Student: The target is a DUF2577 domain-containing protein, possibly just one domain of it, and the binder is an antibody Fv.

Target: MLDIIKKASLGAVGSTNPVAFSYGTVTVAAPLQIQVDQRFILSGAALVLPESVMESKLEWDGREIVLRRGLEKGDRVLMVRMQGGQSYVVLDRLVDPV

Starting design: VH: QVQLEQSGAEVKKPGSSVKVSCKASGPTLTVNMYSWVRQAPGQGLEWMGRILVNIDITNYAQKFQGRVTFTADKSTATSYMELRSLKSEDTAVYYCARGVLRGFVIVMEVWGLGTTVTVSS VL: DIVMTQSPLSLPVIPGEPASISCRSSQSSLTFEGLDSLDWYLQKPGQSPQLLIYLASNRLSGVPDRFSGSGSGTDFTLTISRVEAEDVGVYYCLQLSSDNQFTFGGGTKLEIK

Computed backbone of the complex, before any changes:
Amino acid sequence: MLDIIKKASLGAVGSTNPVAFSYGTVTVAAPLQIQVDQRFILSGAALVLPESVMESKLEWDGREIVLRRGLEKGDRVLMVRMQGGQSYVVLDRLVDPV
Amino acid sequence: QVQLEQSGAEVKKPGSSVKVSCKASGPTLTVNMYSWVRQAPGQGLEWMGRILVNIDITNYAQKFQGRVTFTADKSTATSYMELRSLKSEDTAVYYCARGVLRGFVIVMEVWGLGTTVTVSS
Amino acid sequence: DIVMTQSPLSLPVIPGEPASISCRSSQSSLTFEGLDSLDWYLQKPGQSPQLLIYLASNRLSGVPDRFSGSGSGTDFTLTISRVEAEDVGVYYCLQLSSDNQFTFGGGTKLEIK
């Protein structure tokens, strides 16, 4: 009895597609497409872009200062899959160590 | 649809190199990926690697790492596979395959007819 | 080292009867959204390989519905519910492993008996 209940419970959790981290590479910047591993491409409604990965500008005294560039082709990114497995939040672009 | 045209058969001596071309024609695909697969006479298929031309990323099978180089020319829609330090066991038909995006997955859907490379002394 | 084992190596079949081809890997397939990266190909005599099934069970458009794929992890099966003469050839599985390596199985030759 207990073992059956435990197995059913673990199966139920697994079916929820838990939160997971994922790496990706931007293959197309507009419209945004991100390759995951060798063969999977995320695009469209599957991607959630926080403001932190979008272009950020400051206007000061009539001048425009770019504080952060947007995502570009070739950028490596860290993403998180949201609970349920249908959305990936792009957390940040990654830089080469050095 | 997309078609792949490979270069003609080649006969090579041991120790030399070969460069096989694969030209794509037809509709432009958003994913520009070529895979290379070979088949020795009477043997099965062997994955050699791939190139994602969009961002110039290559993945080589471990067996070929250091001996093979994939390149591409976007202006001619052509991918190239160069295999160096040829040996008799490299005698095979070399296929190229073009990646097609099906939903969120890239599959090797379109294949060239193959290029026979014979390595003999 | 990844070992991909297909069985049987040779499969003689009477037309109209079912056929089943097994593919086993020493390493788990890469998964994405619960889908295993394991594809099935047919190489007819004298032809280039052609894709039949991708991600274990997804039939490519134009492939007859008598072809089906199943399995997960390390064990996969291609089933032909009713073999026809045009199904003759060598069947290959292709895995993308969790270590991001593509490996073909050794092949299964389907023949008409």

Where is the site?

Tutor: On strands and loops around target residues 25–42, with contributions near Lys73 and Tyr88. Numbering runs sequentially along each chain, and residues without a heavy-chain or light-chain label are the target's. All structures and outcomes here are computed, not measured.

Student: Does heavy-chain p.Arg50Lys/p.Val107Tyr improve affinity? The arginine hydrogen-bonds to Gln35 and the Gln38 backbone; the valine grazes Arg39.

Tutor: No, predicted affinity drops. Lysine touches Gln38 but makes neither bond, and tyrosine still only grazes Arg39. Either mutation could be responsible.

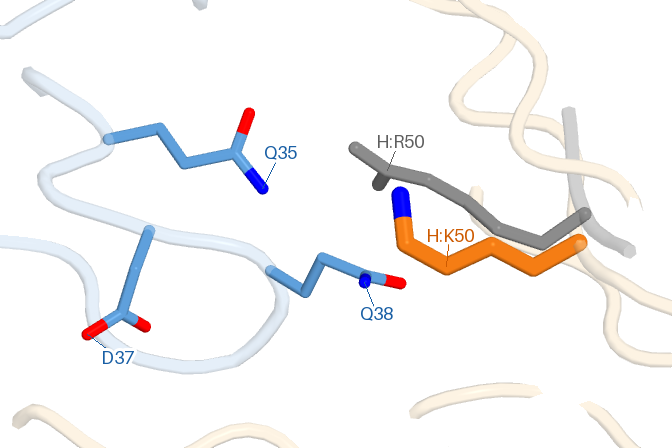
Heavy-chain p.Arg50Lys near Gln35 and Gln38, with the old side chain gray, the new orange and target residues blue. The close-ups each come from a single predicted structure, whose polar contacts are dashed; a bond that most other predictions lack is treated as absent in the text.

Student: Predict the consequence of light-chain p.Leu30Thr/p.Phe32Tyr. The leucine lies against Asp37 and Phe40, the phenylalanine against Val36, Phe40, Leu42 and Tyr88.

Tutor: Probably weaker engagement. Threonine hardly reaches its neighbors, and tyrosine keeps only Phe40 and Leu42. This largely hydrophobic patch may prefer nonpolar partners.

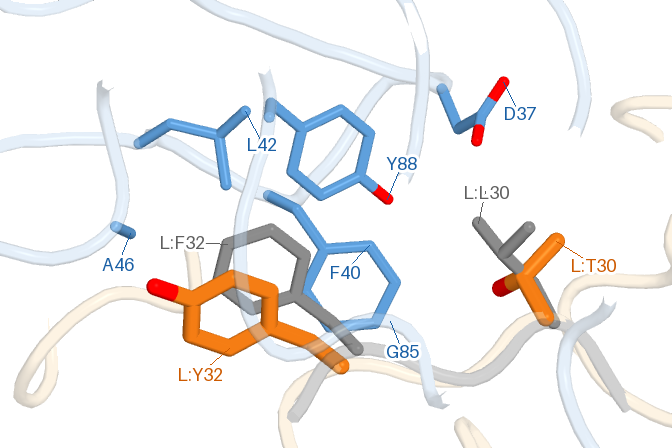
Light-chain p.Leu30Thr/p.Phe32Tyr near Asp37, Phe40, Leu42 and Tyr88.

Student: Does heavy-chain p.Leu52Tyr/p.Ile106Leu destabilize the association? The leucine brushes Thr27 and Gln35; the isoleucine touches Arg39 and Ile41, its backbone bonding to Arg39.

Tutor: Yes, the modelled association is less stable. No reliable pose emerges, so contacts cannot explain why.

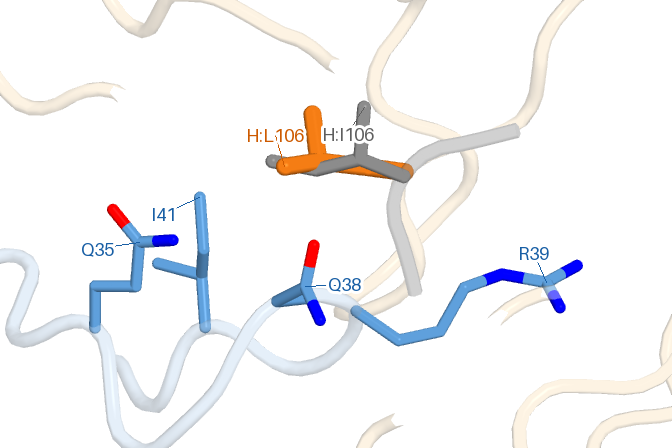
Heavy-chain p.Ile106Leu near Arg39 and Ile41.

Student: Is heavy-chain p.Val107Leu with light-chain p.Asn100Asp a gain in affinity? The valine skims Arg39; the asparagine hydrogen-bonds to Gln38.

Tutor: No, predicted affinity is about unchanged. Leucine still skims Arg39, and aspartate bonds to Gln38 but sits near the like-charged Asp37. Heavy-chain Arg50 loses its hydrogen bonds, so they may not be essential.

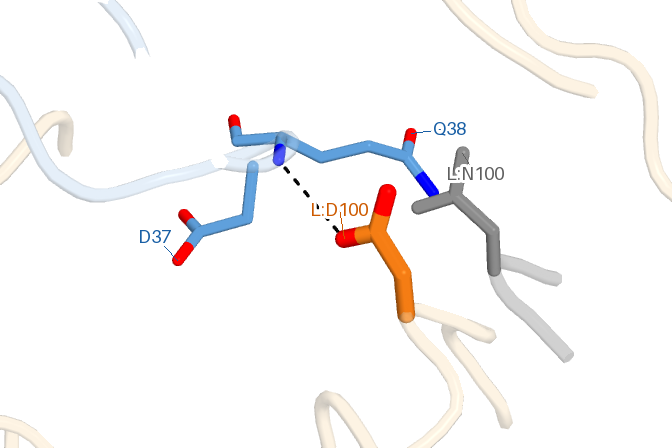
Light-chain p.Asn100Asp near Asp37 and Gln38.

Student: How would binding shift with heavy-chain p.Ile55Tyr and light-chain p.Leu96Phe? The isoleucine rests on Thr25, Thr27 and Lys73, the leucine on Gln38 and Arg39.

Tutor: It would likely weaken greatly. The complex has no dependable placement; perhaps one or both rings crowd spots suited to aliphatic side chains.

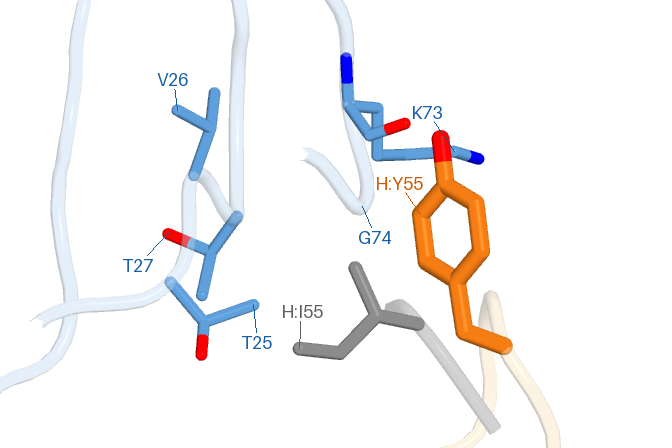
Heavy-chain p.Ile55Tyr near Thr25, Thr27 and Lys73.

Student: Does heavy-chain p.Thr30Met with light-chain p.Leu55Arg make a weaker or stronger partner? The threonine just reaches Gln33; the leucine contacts Phe40.

Tutor: Weaker, the prediction suggests, with an uncertain pose. Putting a charge where leucine covered Phe40 could be costly, though methionine may contribute.

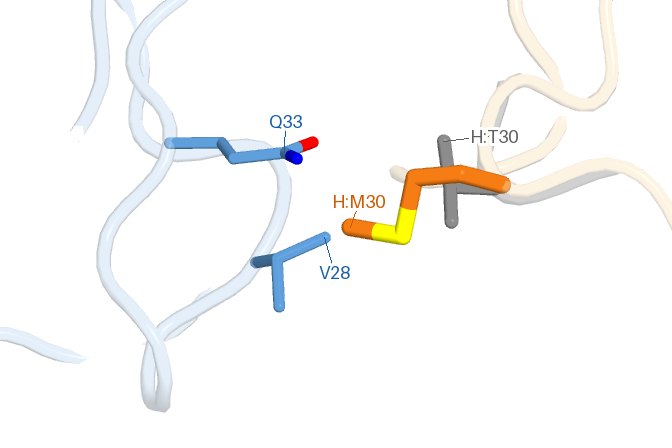
Heavy-chain p.Thr30Met near Val28 and Gln33.

Student: Does heavy-chain p.Phe104Leu with light-chain p.Phe32Leu improve affinity? Both rings touch Phe40. The first residue also pairs backbones with Ile41; the second reaches Val36, Leu42 and Tyr88.

Tutor: No, predicted affinity falls, and no convincing pose forms. Leucine is hydrophobic too, so ring size or shape may matter at one or both positions.

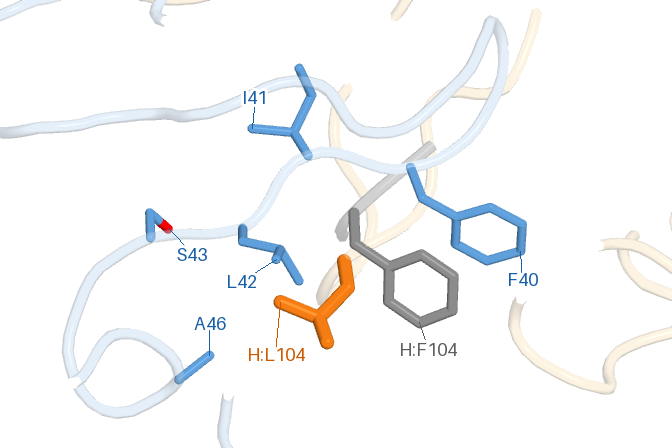
Heavy-chain p.Phe104Leu near Phe40, Ile41 and Leu42.

Student: What should heavy-chain p.Val31Tyr/p.Ile106Leu do? The valine has no lasting contact; the isoleucine holds Arg39 and Ile41.

Tutor: Probably strengthen engagement, making this the current lead. Tyrosine lies against Thr27 and Ile41 and hydrogen-bonds to Thr27 and Gln33, while leucine preserves isoleucine's contacts. A ring with a hydroxyl plausibly suits this mixed surface, though its effect isn't isolated. Leucine's acceptance here casts suspicion on the earlier heavy-chain p.Leu52Tyr.

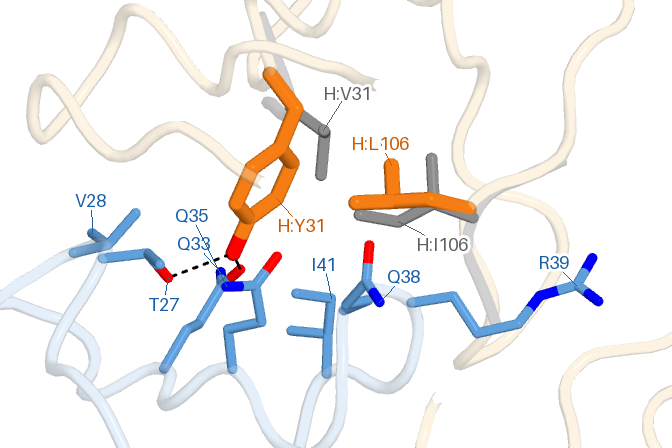
Heavy-chain p.Val31Tyr/p.Ile106Leu near Thr27, Gln33, Arg39 and Ile41.

Student: Does adding heavy-chain p.Arg50Lys/p.Ile57Glu destabilize the association? The arginine bonds to Gln35 and Gln38; the isoleucine touches Thr25.

Tutor: No, it is predicted to become more stable, and both mutations join the current lead. Lysine again only touches Gln38, but glutamate now hydrogen-bonds to Gln35. Taking over that amide may explain why lysine fares differently in this company.

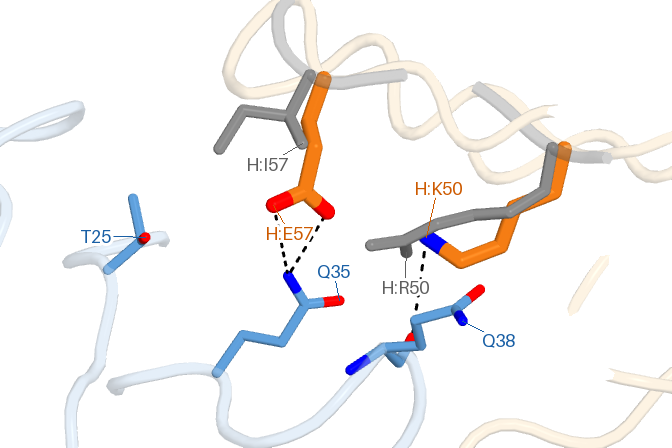
Heavy-chain p.Arg50Lys/p.Ile57Glu near Thr25, Gln35 and Gln38.

Student: Is heavy-chain p.Met33Leu/p.Tyr34Phe a gain in affinity? The methionine grazes Gln38; the tyrosine makes no consistent contact.

Tutor: Yes, predicted affinity improves, and both carry forward into the current lead. Neither new residue steadily touches the target, but heavy-chain Ile55 gains Gly74 and light-chain Asn100 bonds to Asp37. The effect may be indirect, through loop positioning.

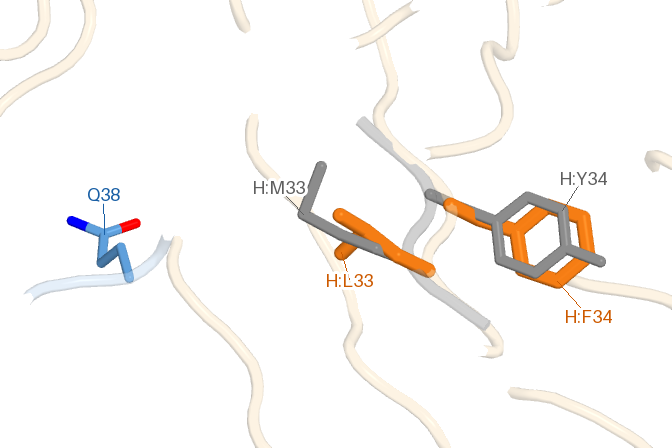
Heavy-chain p.Met33Leu/p.Tyr34Phe near Gln38.

Student: How would binding shift with heavy-chain p.Asn59His and light-chain p.Thr31Ile? The asparagine rests on Gln38; the threonine has no regular target partner.

Tutor: It would probably not shift, so the current lead stays. Histidine keeps Gln38, and isoleucine finds no partner. Light-chain Glu33 gains bonds to Gln86 and Tyr88 without evident benefit.

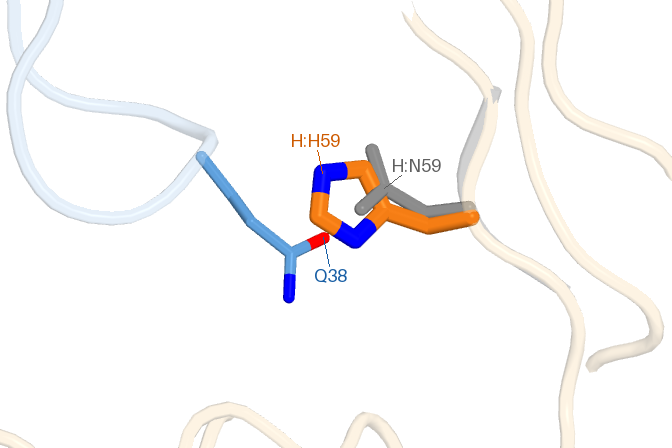
Heavy-chain p.Asn59His beside Gln38.

Student: Is the heavy-chain p.Val105Leu/p.Val107Ile mutant a weaker or stronger partner? The first valine contacts Arg39 and Phe40; the second brushes Arg39.

Tutor: Weaker, as modelled. Those contacts persist, but heavy-chain Leu106 loses a backbone hydrogen bond to Arg39. Extra bulk on either side may nudge the loop.

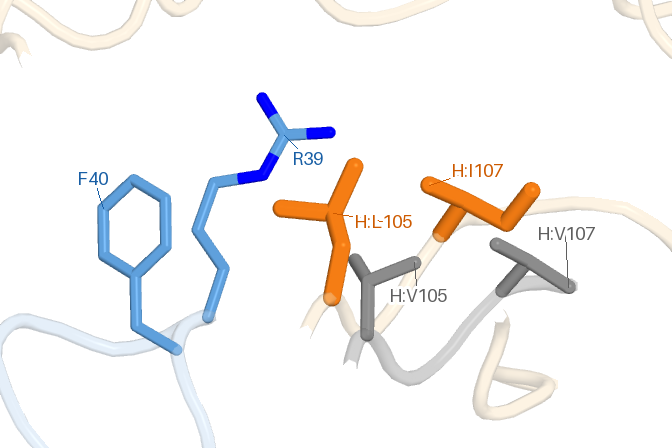
Heavy-chain p.Val105Leu/p.Val107Ile near Arg39 and Phe40.

Student: Does heavy-chain p.Asn59His with light-chain p.Leu60Ala improve affinity? The asparagine touches Gln38; the leucine has no steady contact.

Tutor: No, predicted affinity holds steady. Histidine again keeps Gln38, and alanine stays off the interface. The recently gained Gly74 contact and Asp37 bond disappear, so they probably don't explain that earlier improvement.

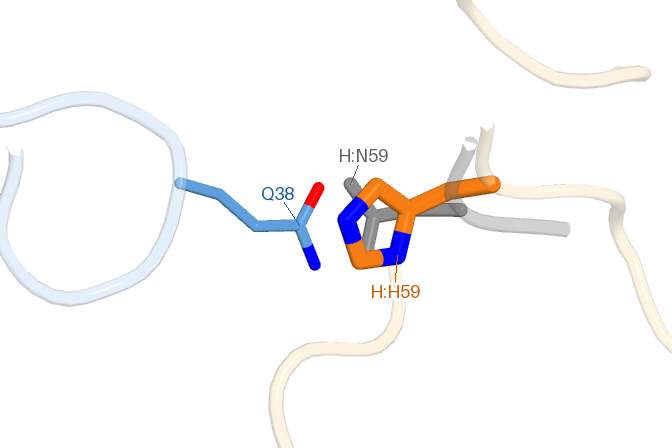
Heavy-chain p.Asn59His next to Gln38.

Student: Predict the consequence of heavy-chain p.Leu52Ile/p.Phe104His. The leucine skims Thr27 and Gln35; the phenylalanine covers Phe40 and pairs backbones with Ile41.

Tutor: Probably far weaker engagement. Isoleucine skims only Gln35. Histidine keeps the backbone pairing and adds a bond to Ile41, but loses Phe40, while heavy-chain Tyr31 swaps its bonds to Thr27 and Gln33 for Gln35. A polar ring may be a poor substitute for hydrophobic cover.

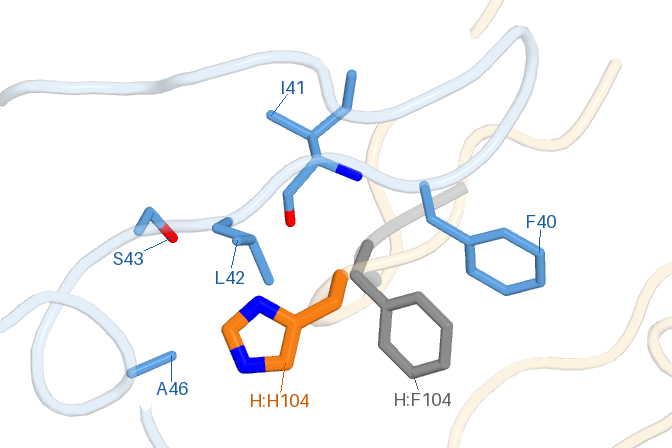
Heavy-chain p.Phe104His near Phe40 and Ile41.

Student: Does heavy-chain p.Val105Trp with light-chain p.Phe32Leu destabilize the association? The valine touches Arg39 and Phe40; the phenylalanine touches Phe40, Leu42 and Tyr88.

Tutor: Yes, predicted stability declines. Tryptophan keeps valine's contacts, but leucine leaves the hydrophobic patch, its backbone bonding to Arg81 instead. Heavy-chain Tyr31 again switches to Gln35, suggesting a shifted fit.

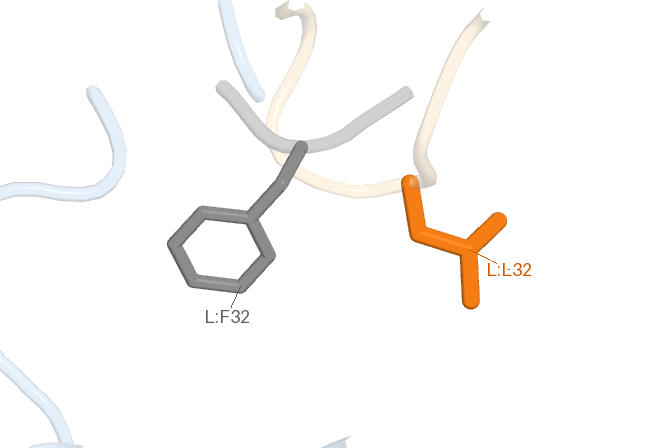
Light-chain p.Phe32Leu, with no target residue close enough to draw.

Student: Is heavy-chain p.Asn54Leu/p.Phe104Glu a gain in affinity? The asparagine grazes Thr27 and Lys73; the phenylalanine engages Phe40 and Ile41.

Tutor: No, predicted affinity falls sharply, with no trustworthy pose. A carboxylate probably suits that hydrophobic spot badly, although leucine may share the blame.

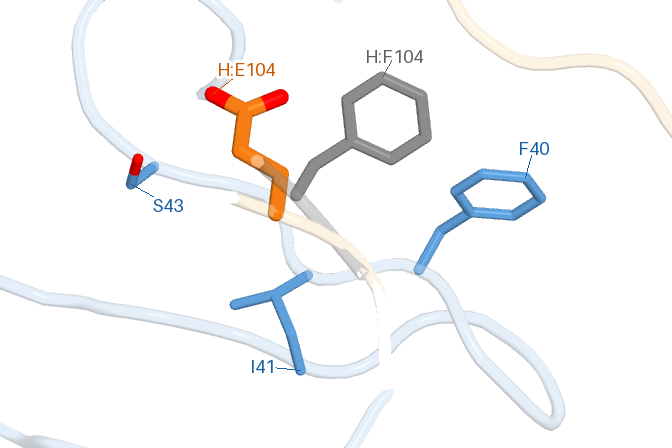
Heavy-chain p.Phe104Glu near Phe40 and Ile41.

Student: Which design is best overall?

Tutor: The one carrying heavy-chain p.Val31Tyr/p.Met33Leu/p.Tyr34Phe/p.Arg50Lys/p.Ile57Glu/p.Ile106Leu. It is predicted to bind far better than the start, with moderate confidence in its interface.

Final design: VH: QVQLEQSGAEVKKPGSSVKVSCKASGPTLTYNLFSWVRQAPGQGLEWMGKILVNIDETNYAQKFQGRVTFTADKSTATSYMELRSLKSEDTAVYYCARGVLRGFVLVMEVWGLGTTVTVSS VL: DIVMTQSPLSLPVIPGEPASISCRSSQSSLTFEGLDSLDWYLQKPGQSPQLLIYLASNRLSGVPDRFSGSGSGTDFTLTISRVEAEDVGVYYCLQLSSDNQFTFGGGTKLEIK

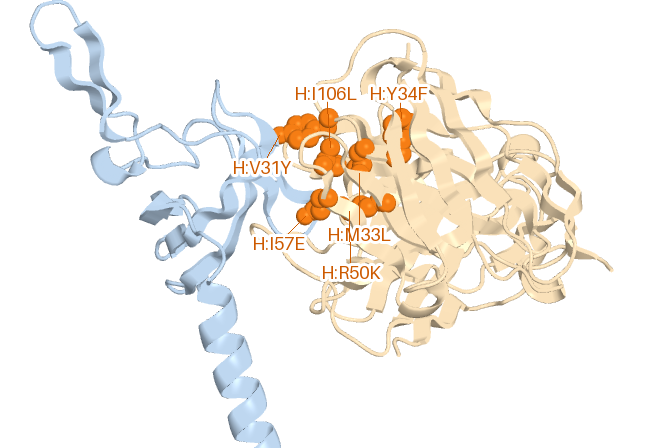
The final complex, with the target pale blue, the binder pale orange and side chains that differ from the start as orange spheres.

Student: So what does this target want?

Tutor: The predictions favor hydrophobic cover around Phe40: phenylalanine at heavy-chain 104 and light-chain 32, leucine at light-chain 30 and 55, and a compact valine at heavy-chain 105. The backbones of heavy-chain 104 and 106 pair with Ile41 and Arg39, and light-chain Asp39 forms a salt bridge with Arg39.

Along the more polar edge, they favor heavy-chain Tyr31 against Thr27 and Gln33, and heavy-chain Glu57 bonding to Gln35 alongside heavy-chain Lys50. Heavy-chain Leu33 and Phe34 seem to help indirectly.

They argue against replacing either phenylalanine beside Phe40, adding polarity or charge there, or adding bulk at heavy-chain 52, 55 and 105 or light-chain 96. Since every mutant pairs two mutations, each single-position preference remains an inference.